Antibody Fv variants against a cyanobacterial PIN domain

Target, a PIN domain-containing protein from Cyanophyceae: MNQVIILDTGPLGLVTNPKLSPESIECARWLQNHINSGSRVIIPEIADYEVRRELLRANKIKGIARLDDLAKFLEYLPITTTAMQKAA

Starting Fv: VH: QITLKESGPTLVKPTQTLTLTCTFSGFSLSTIGVSVSWIRQPPGKALEWLASIDFEDDKYNNPSLKSRLTVTKDTSKNQVVLTMTNMDPVDTATYYCARVQYLVPGVQSIDVWGQGTLVTVSS VL: DIQMTQSPSSLSTSVGDRVTITCRASQGIDNGLAWYQQKPGKAPKLLIYAASFLESGVASRFSGSGSGTDFTFTISSLQPEDVATYFCQQEYDSSWTFGQGTKLEIK

In silico complex, binder last:
């Protein structure tokens, strides 16, 4: 029950994908099981930005809504100065 | 282990208001992707969804019954309450509460059901 | 709302037989469909979600397939404990609807 899960770009992209692919469904169920069991699930802000850019580029409105929910209700790791400098 | 249990009166008279409480354990309604729903089953008939309340306190009522239904939650007590006004003999049914999980965008799954409580509406 | 039509309404067959139950939606629902088992006097139990995914702890003899409007539930080899009513449910829109059920009995 004391697992720490870093939800980086790959898994974060799968669980916010509005398409009903087998991989997205399996990842979403895996994530929900970890949340339900009390694992610490952490979203890095860098992963949020990368996935959000792809969802916006592809006009995936439902995916953005899902990402907003996850970012609101899960533990969030703020962007570092290094990440901000790279984005510039 | 996840459980849900329905409690309330088993006999009500026509026109009375039914209040049912769902008490659950093993999960929290503040957890993302979780909601609790009320579903009923008249004897020998299909299941009918009544109402849901989710982790964001958004509430959904079956449009055919919307004015009769109120759903509320008390997350600190792990309880969801259904109120249904103006009961009629056709509302005689087994009433279930159930956990719903968001597994994929746009699809929800009812994965754990309570044992149900039979409510008879009779004069 | 989306109507769910199940077939057959009842079925009587032998232990070891393959069982097939169908569910048809009145409009496309992608794979937003679940299958439930309800034994007499008991609450429903989720078996299949997202049309084809087996719920944890459910025996592998149960399976589901289909997308769009036509869906199939299969028991590969019927066991005595599988006597129950089976029904489908669409979760595609917010007004959830259920099939009327298929009563499964053993000869």
């Amino acid at each position: 029950m004391n697992q720490v899960i870093i939800l980086d770009t790959g898994p974060l992209g799968l669980v916010t994908n509005p398409k009903l692919s087998p991989e997205s469904i399996e990842c979403a169920r895996w994530l929900q099981n970890h949340i339900n069991s009390g694992s610490r699930v952490i979203i890095p802000e860098i992963a949020d930005y990368e996935v959000r850019r792809e969802l916006l580029r592809a006009n995936k409105i439902k995916g953005i809504a899902r990402l907003d929910d996850l970012a609101k209700f899960l533990e969030y790791l703020p962007i570092t100065t290094t990440a901000m400098q790279k984005a510039a | 282990q996840i459980t849900l249990k329905e409690s309330g009166p088993t006999l009500v008279k026509p026109t009375q208001t039914l209040t049912l409480t769902c008490t659950f354990s093993g999960f929290s309604l503040s957890t993302i992707g979780v909601s609790v729903s009320w579903i009923r089953q008249p004897p020998g008939k299909a299941l009918e969804w009544l109402a849901s309340i989710d982790f964001e306190d958004d509430k959904y009522n079956n449009p055919s019954l919307k004015s009769r239904l109120t759903v509320t939650k008390d997350t600190s007590k792990n309880q969801v309450v259904l109120t249904m006004t103006n009961m009629d003999p056709v509302d005689t049914a087994t009433y279930y509460c159930a956990r719903v999980q968001y597994l994929v965008p746009g699809v929800q799954s009812i994965d754990v059901w309570g044992q149900g409580t039979l409510v008879t509406v009779s004069s | 709302d989306i109507q769910m039509t199940q077939s057959p309404s009842s079925l009587s067959t032998s232990v070891g037989d393959r069982v097939t139950i169908t569910c048809r939606a009145s409009q496309g629902i992608d794979n937003g469909l679940a299958w439930y088992q309800q034994k007499p006097g008991k609450a429903p139990k989720l078996l299949i979600y997202a049309a084809s995914f087996l719920e944890s702890g459910v025996a592998s003899r149960f399976s589901g397939s289909g997308s769009g409007t036509d869906f199939t539930f299969t028991i590969s080899s019927l066991q005595p404990e599988d006597v129950a009513t089976y029904f489908c449910q669409q979760e595609y829109d917010s007004s959830w609807t259920f099939g009327q059920g298929t009563k499964l009995e053993i000869k």

The site was mostly helical, with nonpolar patches around L20, P22 and I25 and around L70 and F73, alongside polar Q32 and N36 and charged R29, R66 and D69. Antibody residues are marked HC (heavy chain) or LC (light chain), and unmarked residues belong to the target. Numbering is sequential along each chain. All structures and outcomes were computed, and none was confirmed by experiment. Each design was built on the parent sequence, meaning the best one up to that point.

The call for HC T31M/Y102Q/L103E was that predicted binding stayed flat. The antibody took a different pose, with HC M31 against L31, L70 and F73 where threonine had met I35. HC position 102 moved from R66 to I25, and HC E103 formed a salt bridge with R29. The new contacts brought no net gain, and the starting sequence remained the parent.

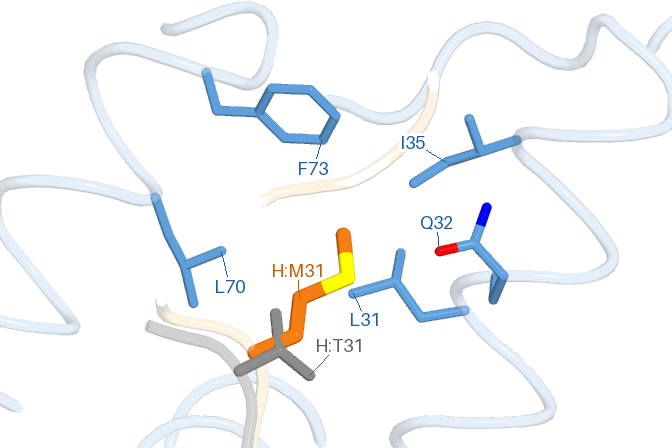
HC T31M near target L31, I35, L70 and F73, with the old binder laid onto the new pose (old side chain gray, new orange, target residues blue). Here and below, any dashes link polar atoms that lie close in one sampled model; the text counts only contacts that most of the models share.

Status of HC Y102H: predicted affinity was retained from the parent sequence. The CDR-H3 tyrosine had rested against R66, whereas histidine only grazed Q32. The HC I32 backbone hydrogen bond to Q32 and the HC E56 salt bridge to K72 also disappeared. The tyrosine looked dispensable, but the change was not kept.

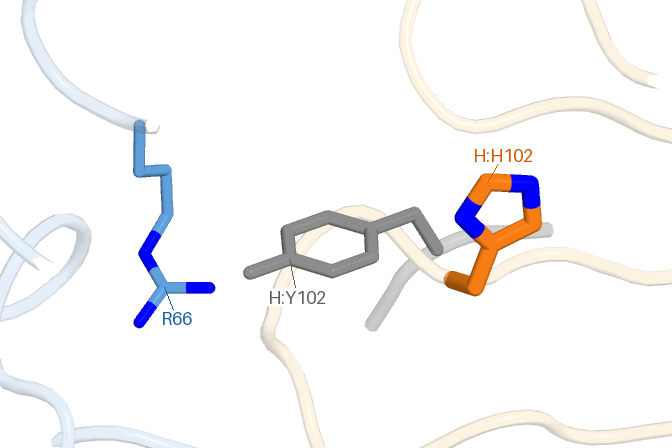
HC Y102H with target R66.

The HC R99S variant seemed, in the prediction, to bind less strongly than the parent sequence. The arginine had only brushed N36, so direct contacts did not explain the loss, and the variant could not be placed reliably. Sitting at the base of CDR-H3, the arginine may have supported the loop's shape.

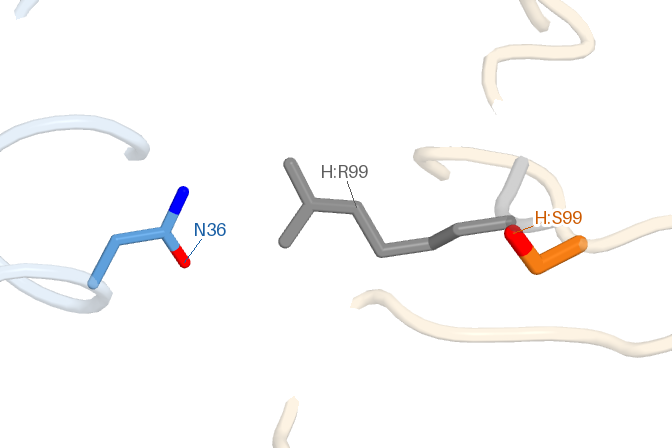
HC R99S with target N36.

The HC L103H mutant was expected to bind far less avidly than the parent sequence. The CDR-H3 leucine had made only slight contact with A28 and R29, and the histidine variant had no dependable pose. A rigid, polar ring may have fitted poorly against this helix, although the contacts did not account for so large a drop.

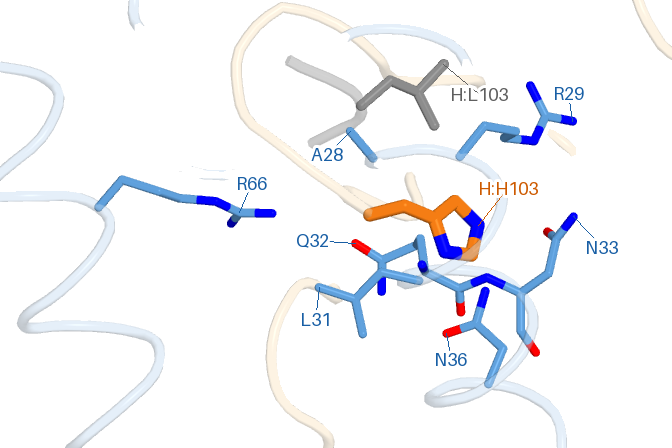
HC L103H laid onto the earlier pose, near target A28, R29, L31 and Q32.

Probably, HC G33Q left the antibody binding less tightly, as modelled. The CDR-H1 glycine had lain just within reach of Q32, and the variant's placement was uncertain. The loop may have needed glycine's small size or backbone freedom.

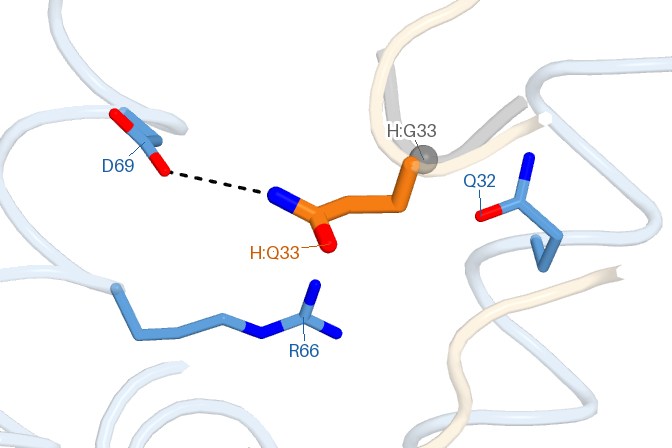
HC G33Q with target Q32, R66 and D69.

For HC R99T/V104Y with LC F53H, the call was that predicted binding fell sharply. In the parent sequence, HC V104 had covered L20 and I25, LC F53 had covered P22 and I25, and HC R99 had scarcely reached N36. No reliable pose emerged. Disturbing the nonpolar patch and losing the arginine were both plausible causes, and this design could not separate them.

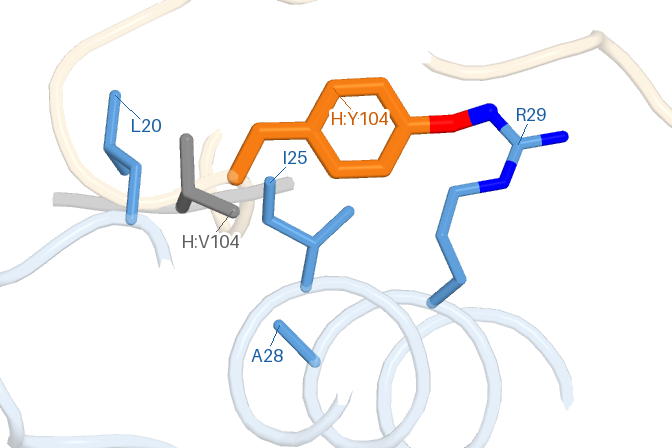
HC V104Y with target L20, I25, A28 and R29.

Status of HC T31V: computed affinity was about that of the parent sequence. Threonine had leaned on I35, while the similarly sized valine made only glancing contact with Q32, I35 and N36. This CDR-H1 position appeared to contribute little, and the parent was still the starting sequence.

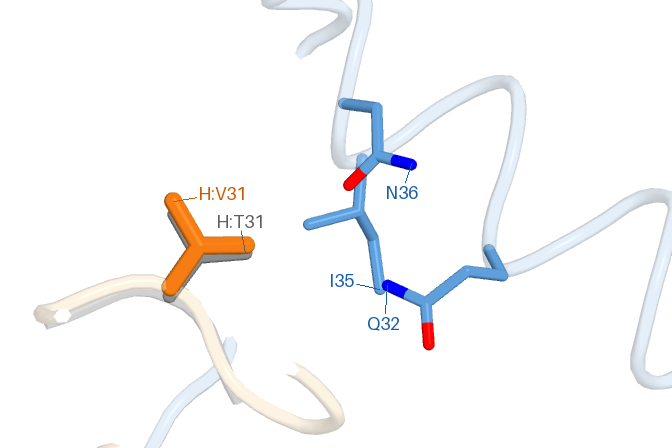
HC T31V with target Q32, I35 and N36.

It seemed from the prediction that the HC E56K variant bound more strongly than the parent sequence. The CDR-H2 glutamate had formed a salt bridge with K72, but it also sat close to the negative charge of D69. Lysine lay along D69 and formed a salt bridge with it, while keeping contact with F73. Turning that repulsion into attraction likely outweighed the loss of the K72 pairing. HC E56K was carried forward.

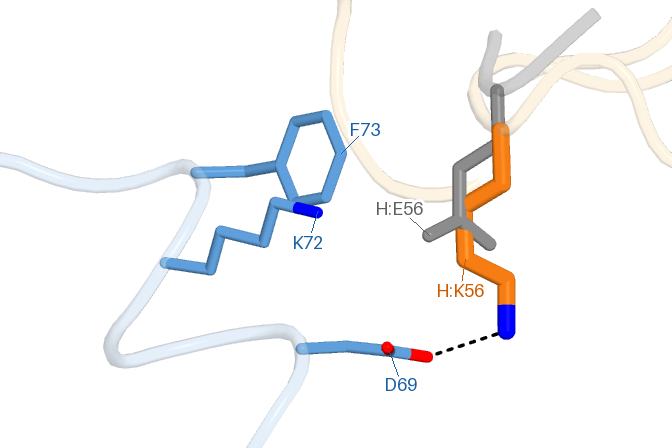
HC E56K with target D69, K72 and F73.

The HC Q101Y mutant was expected to bind much as the parent sequence did. Tyrosine kept the glutamine's contact with Q32 and also lay against R29 and hydrogen bonded to it. Elsewhere, contacts with L74, L20 and G63 appeared, while the HC L103 backbone lost a hydrogen bond to R66. Gains and losses may have cancelled, and glutamine stayed.

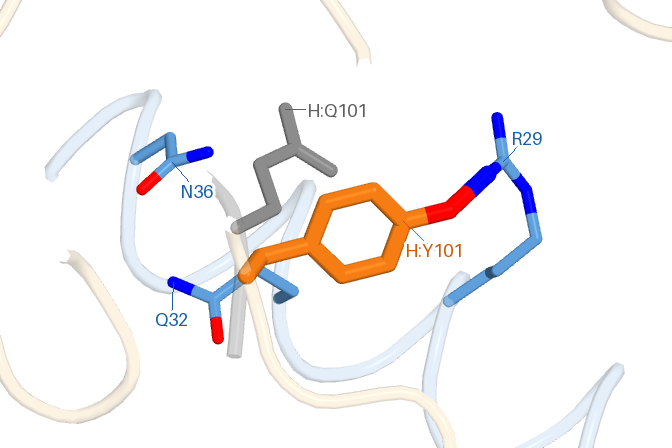
HC Q101Y with target R29, Q32 and N36.

By the prediction, HC Y102G/V104I/V107E probably left the antibody binding more tightly. HC Y102 had only skimmed Q32 and R66, whereas the glycine backbone hydrogen bonded to Q32. HC V104 had touched I25, and the larger isoleucine reached L20, S24, A28 and R66. HC E107 exchanged valine's contact with L20 for one with I25 and a salt bridge to R29. HC L103 also settled against A28, while LC N31 drew back from L20. Better nonpolar fit and charge pairing could both have helped, but no single change could be credited. All three entered the parent sequence.

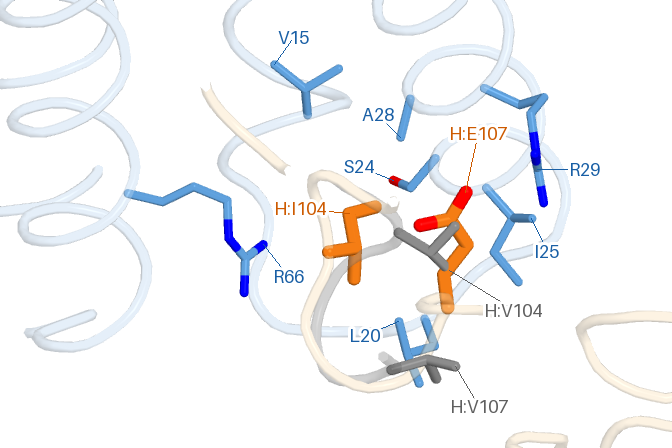
HC V104I and HC V107E with target L20, S24, I25, A28, R29 and R66.

The call for HC Q101N/I104E with LC F53D was that predicted binding went far down. HC N101 preserved the contacts with Q32 and N36. HC E104 kept only R66, giving up L20, S24 and A28, and LC D53 had no stable partner where phenylalanine had covered P22, I25 and E26. HC G102 and HC L103 lost contacts too. Placing carboxylates against a largely nonpolar surface was the likely cost, though the changes were not tested separately.

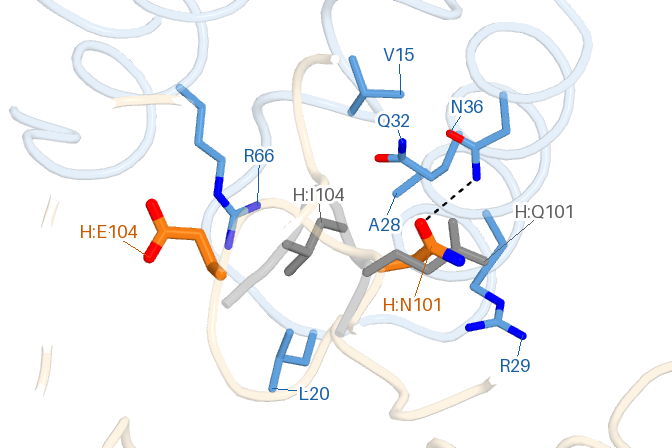
HC I104E and HC Q101N with target L20, A28, Q32, N36 and R66.

Status of HC I32F/F55Y/G106E: modelled affinity was diminished versus the parent sequence. HC F32 kept L70 and F73, gained I35 and L74, and left D69. HC Y55 met F73 as phenylalanine had, and HC E106 lay against L20, which glycine had hardly reached. The HC E107 backbone gained a hydrogen bond to R29, but HC G102 lost its bond to Q32. Extra bulk in CDR-H1 or a charge beside L20 could have been responsible.

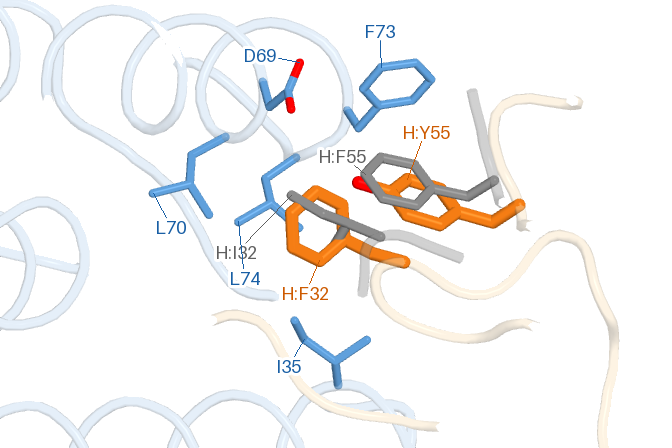
HC I32F and HC F55Y with target I35, D69, L70, F73 and L74.

The HC I32N variant appeared, as computed, to bind far less strongly than the parent sequence. Asparagine kept the backbone hydrogen bond to Q32 and the contact with F73, and added a hydrogen bond to the F73 backbone, but it no longer touched D69 or L70. The HC K56 salt bridge and the HC G102 hydrogen bond were lost as well. This suggested that isoleucine's nonpolar fit also held neighboring polar contacts in place.

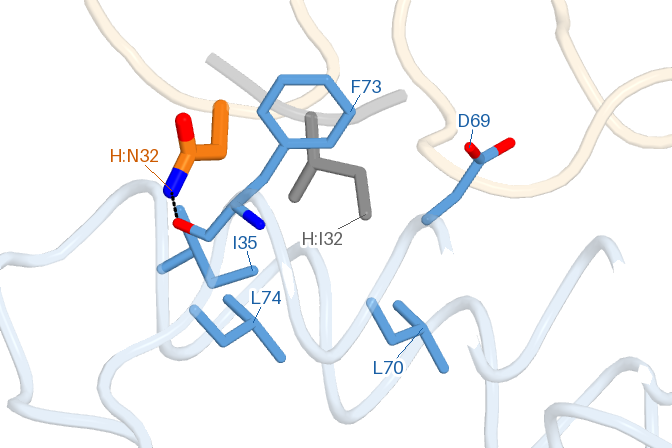
HC I32N with target I35, D69, L70, F73 and L74.

The LC N31M mutant was expected to bind more avidly than the parent sequence. The CDR-L1 asparagine had made only faint contact with L20 and I25, whereas methionine spread across L20, S21, P22 and I25. Its flexible, nonpolar side chain likely suited this patch where loop meets helix. At R29, the HC E107 backbone gained a hydrogen bond and LC E55 lost its salt bridge. LC N31M was carried forward.

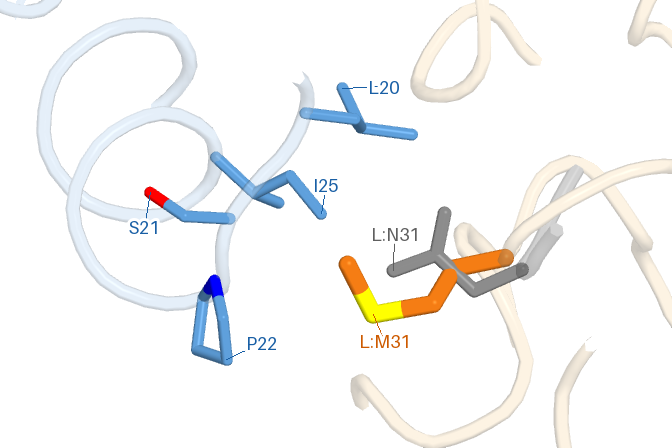
LC N31M with target L20, S21, P22 and I25.

Probably, HC S109Y left the antibody binding less tightly, according to the prediction. Tyrosine hydrogen bonded to R29 as serine had, and also pressed against it. However, HC E107 lost both its salt bridge and its backbone hydrogen bond to R29, and HC I104 lost R66. The ring may have crowded out a better arrangement around R29, and serine was retained.

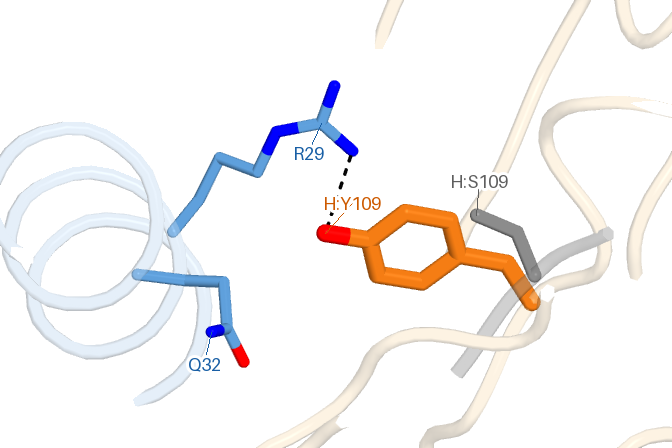
HC S109Y with target R29 and Q32.

The best design overall carried HC E56K/Y102G/V104I/V107E and LC N31M. It was predicted to bind far better than the starting Fv, with a confidently modelled interface.

Final Fv: VH: QITLKESGPTLVKPTQTLTLTCTFSGFSLSTIGVSVSWIRQPPGKALEWLASIDFKDDKYNNPSLKSRLTVTKDTSKNQVVLTMTNMDPVDTATYYCARVQGLIPGEQSIDVWGQGTLVTVSS VL: DIQMTQSPSSLSTSVGDRVTITCRASQGIDMGLAWYQQKPGKAPKLLIYAASFLESGVASRFSGSGSGTDFTFTISSLQPEDVATYFCQQEYDSSWTFGQGTKLEIK

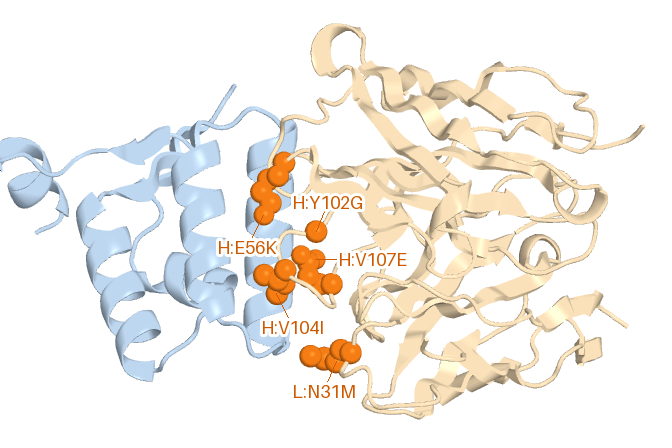
The final complex, with the target pale blue, the binder pale orange and side chains that differ from the start as orange spheres.

The predictions favored nonpolar side chains on both hydrophobic patches. HC I32 covered L70 and F73, with HC F55 also against F73, while HC I104, LC M31 and LC F53 shared the surface around L20, P22 and I25. Between the patches, HC L103 met A28 and L31. The favored charges complemented the target, with lysine at HC 56 facing D69 and, as part of a combined change, glutamate at HC 107 facing R29. HC Q101, the HC G102 backbone and the small HC S109 supplied hydrogen bonds to N36, Q32 and R29, respectively.

The predictions disfavored a small polar residue at HC 32, histidine at HC 103, added bulk at HC 33 or HC 109, and loss of HC R99. Acidic residues at HC 104 and LC 53 also fared poorly, though only tried together. Extra contacts were generally not favored when they came at the expense of existing bonds to R29, Q32 or D69.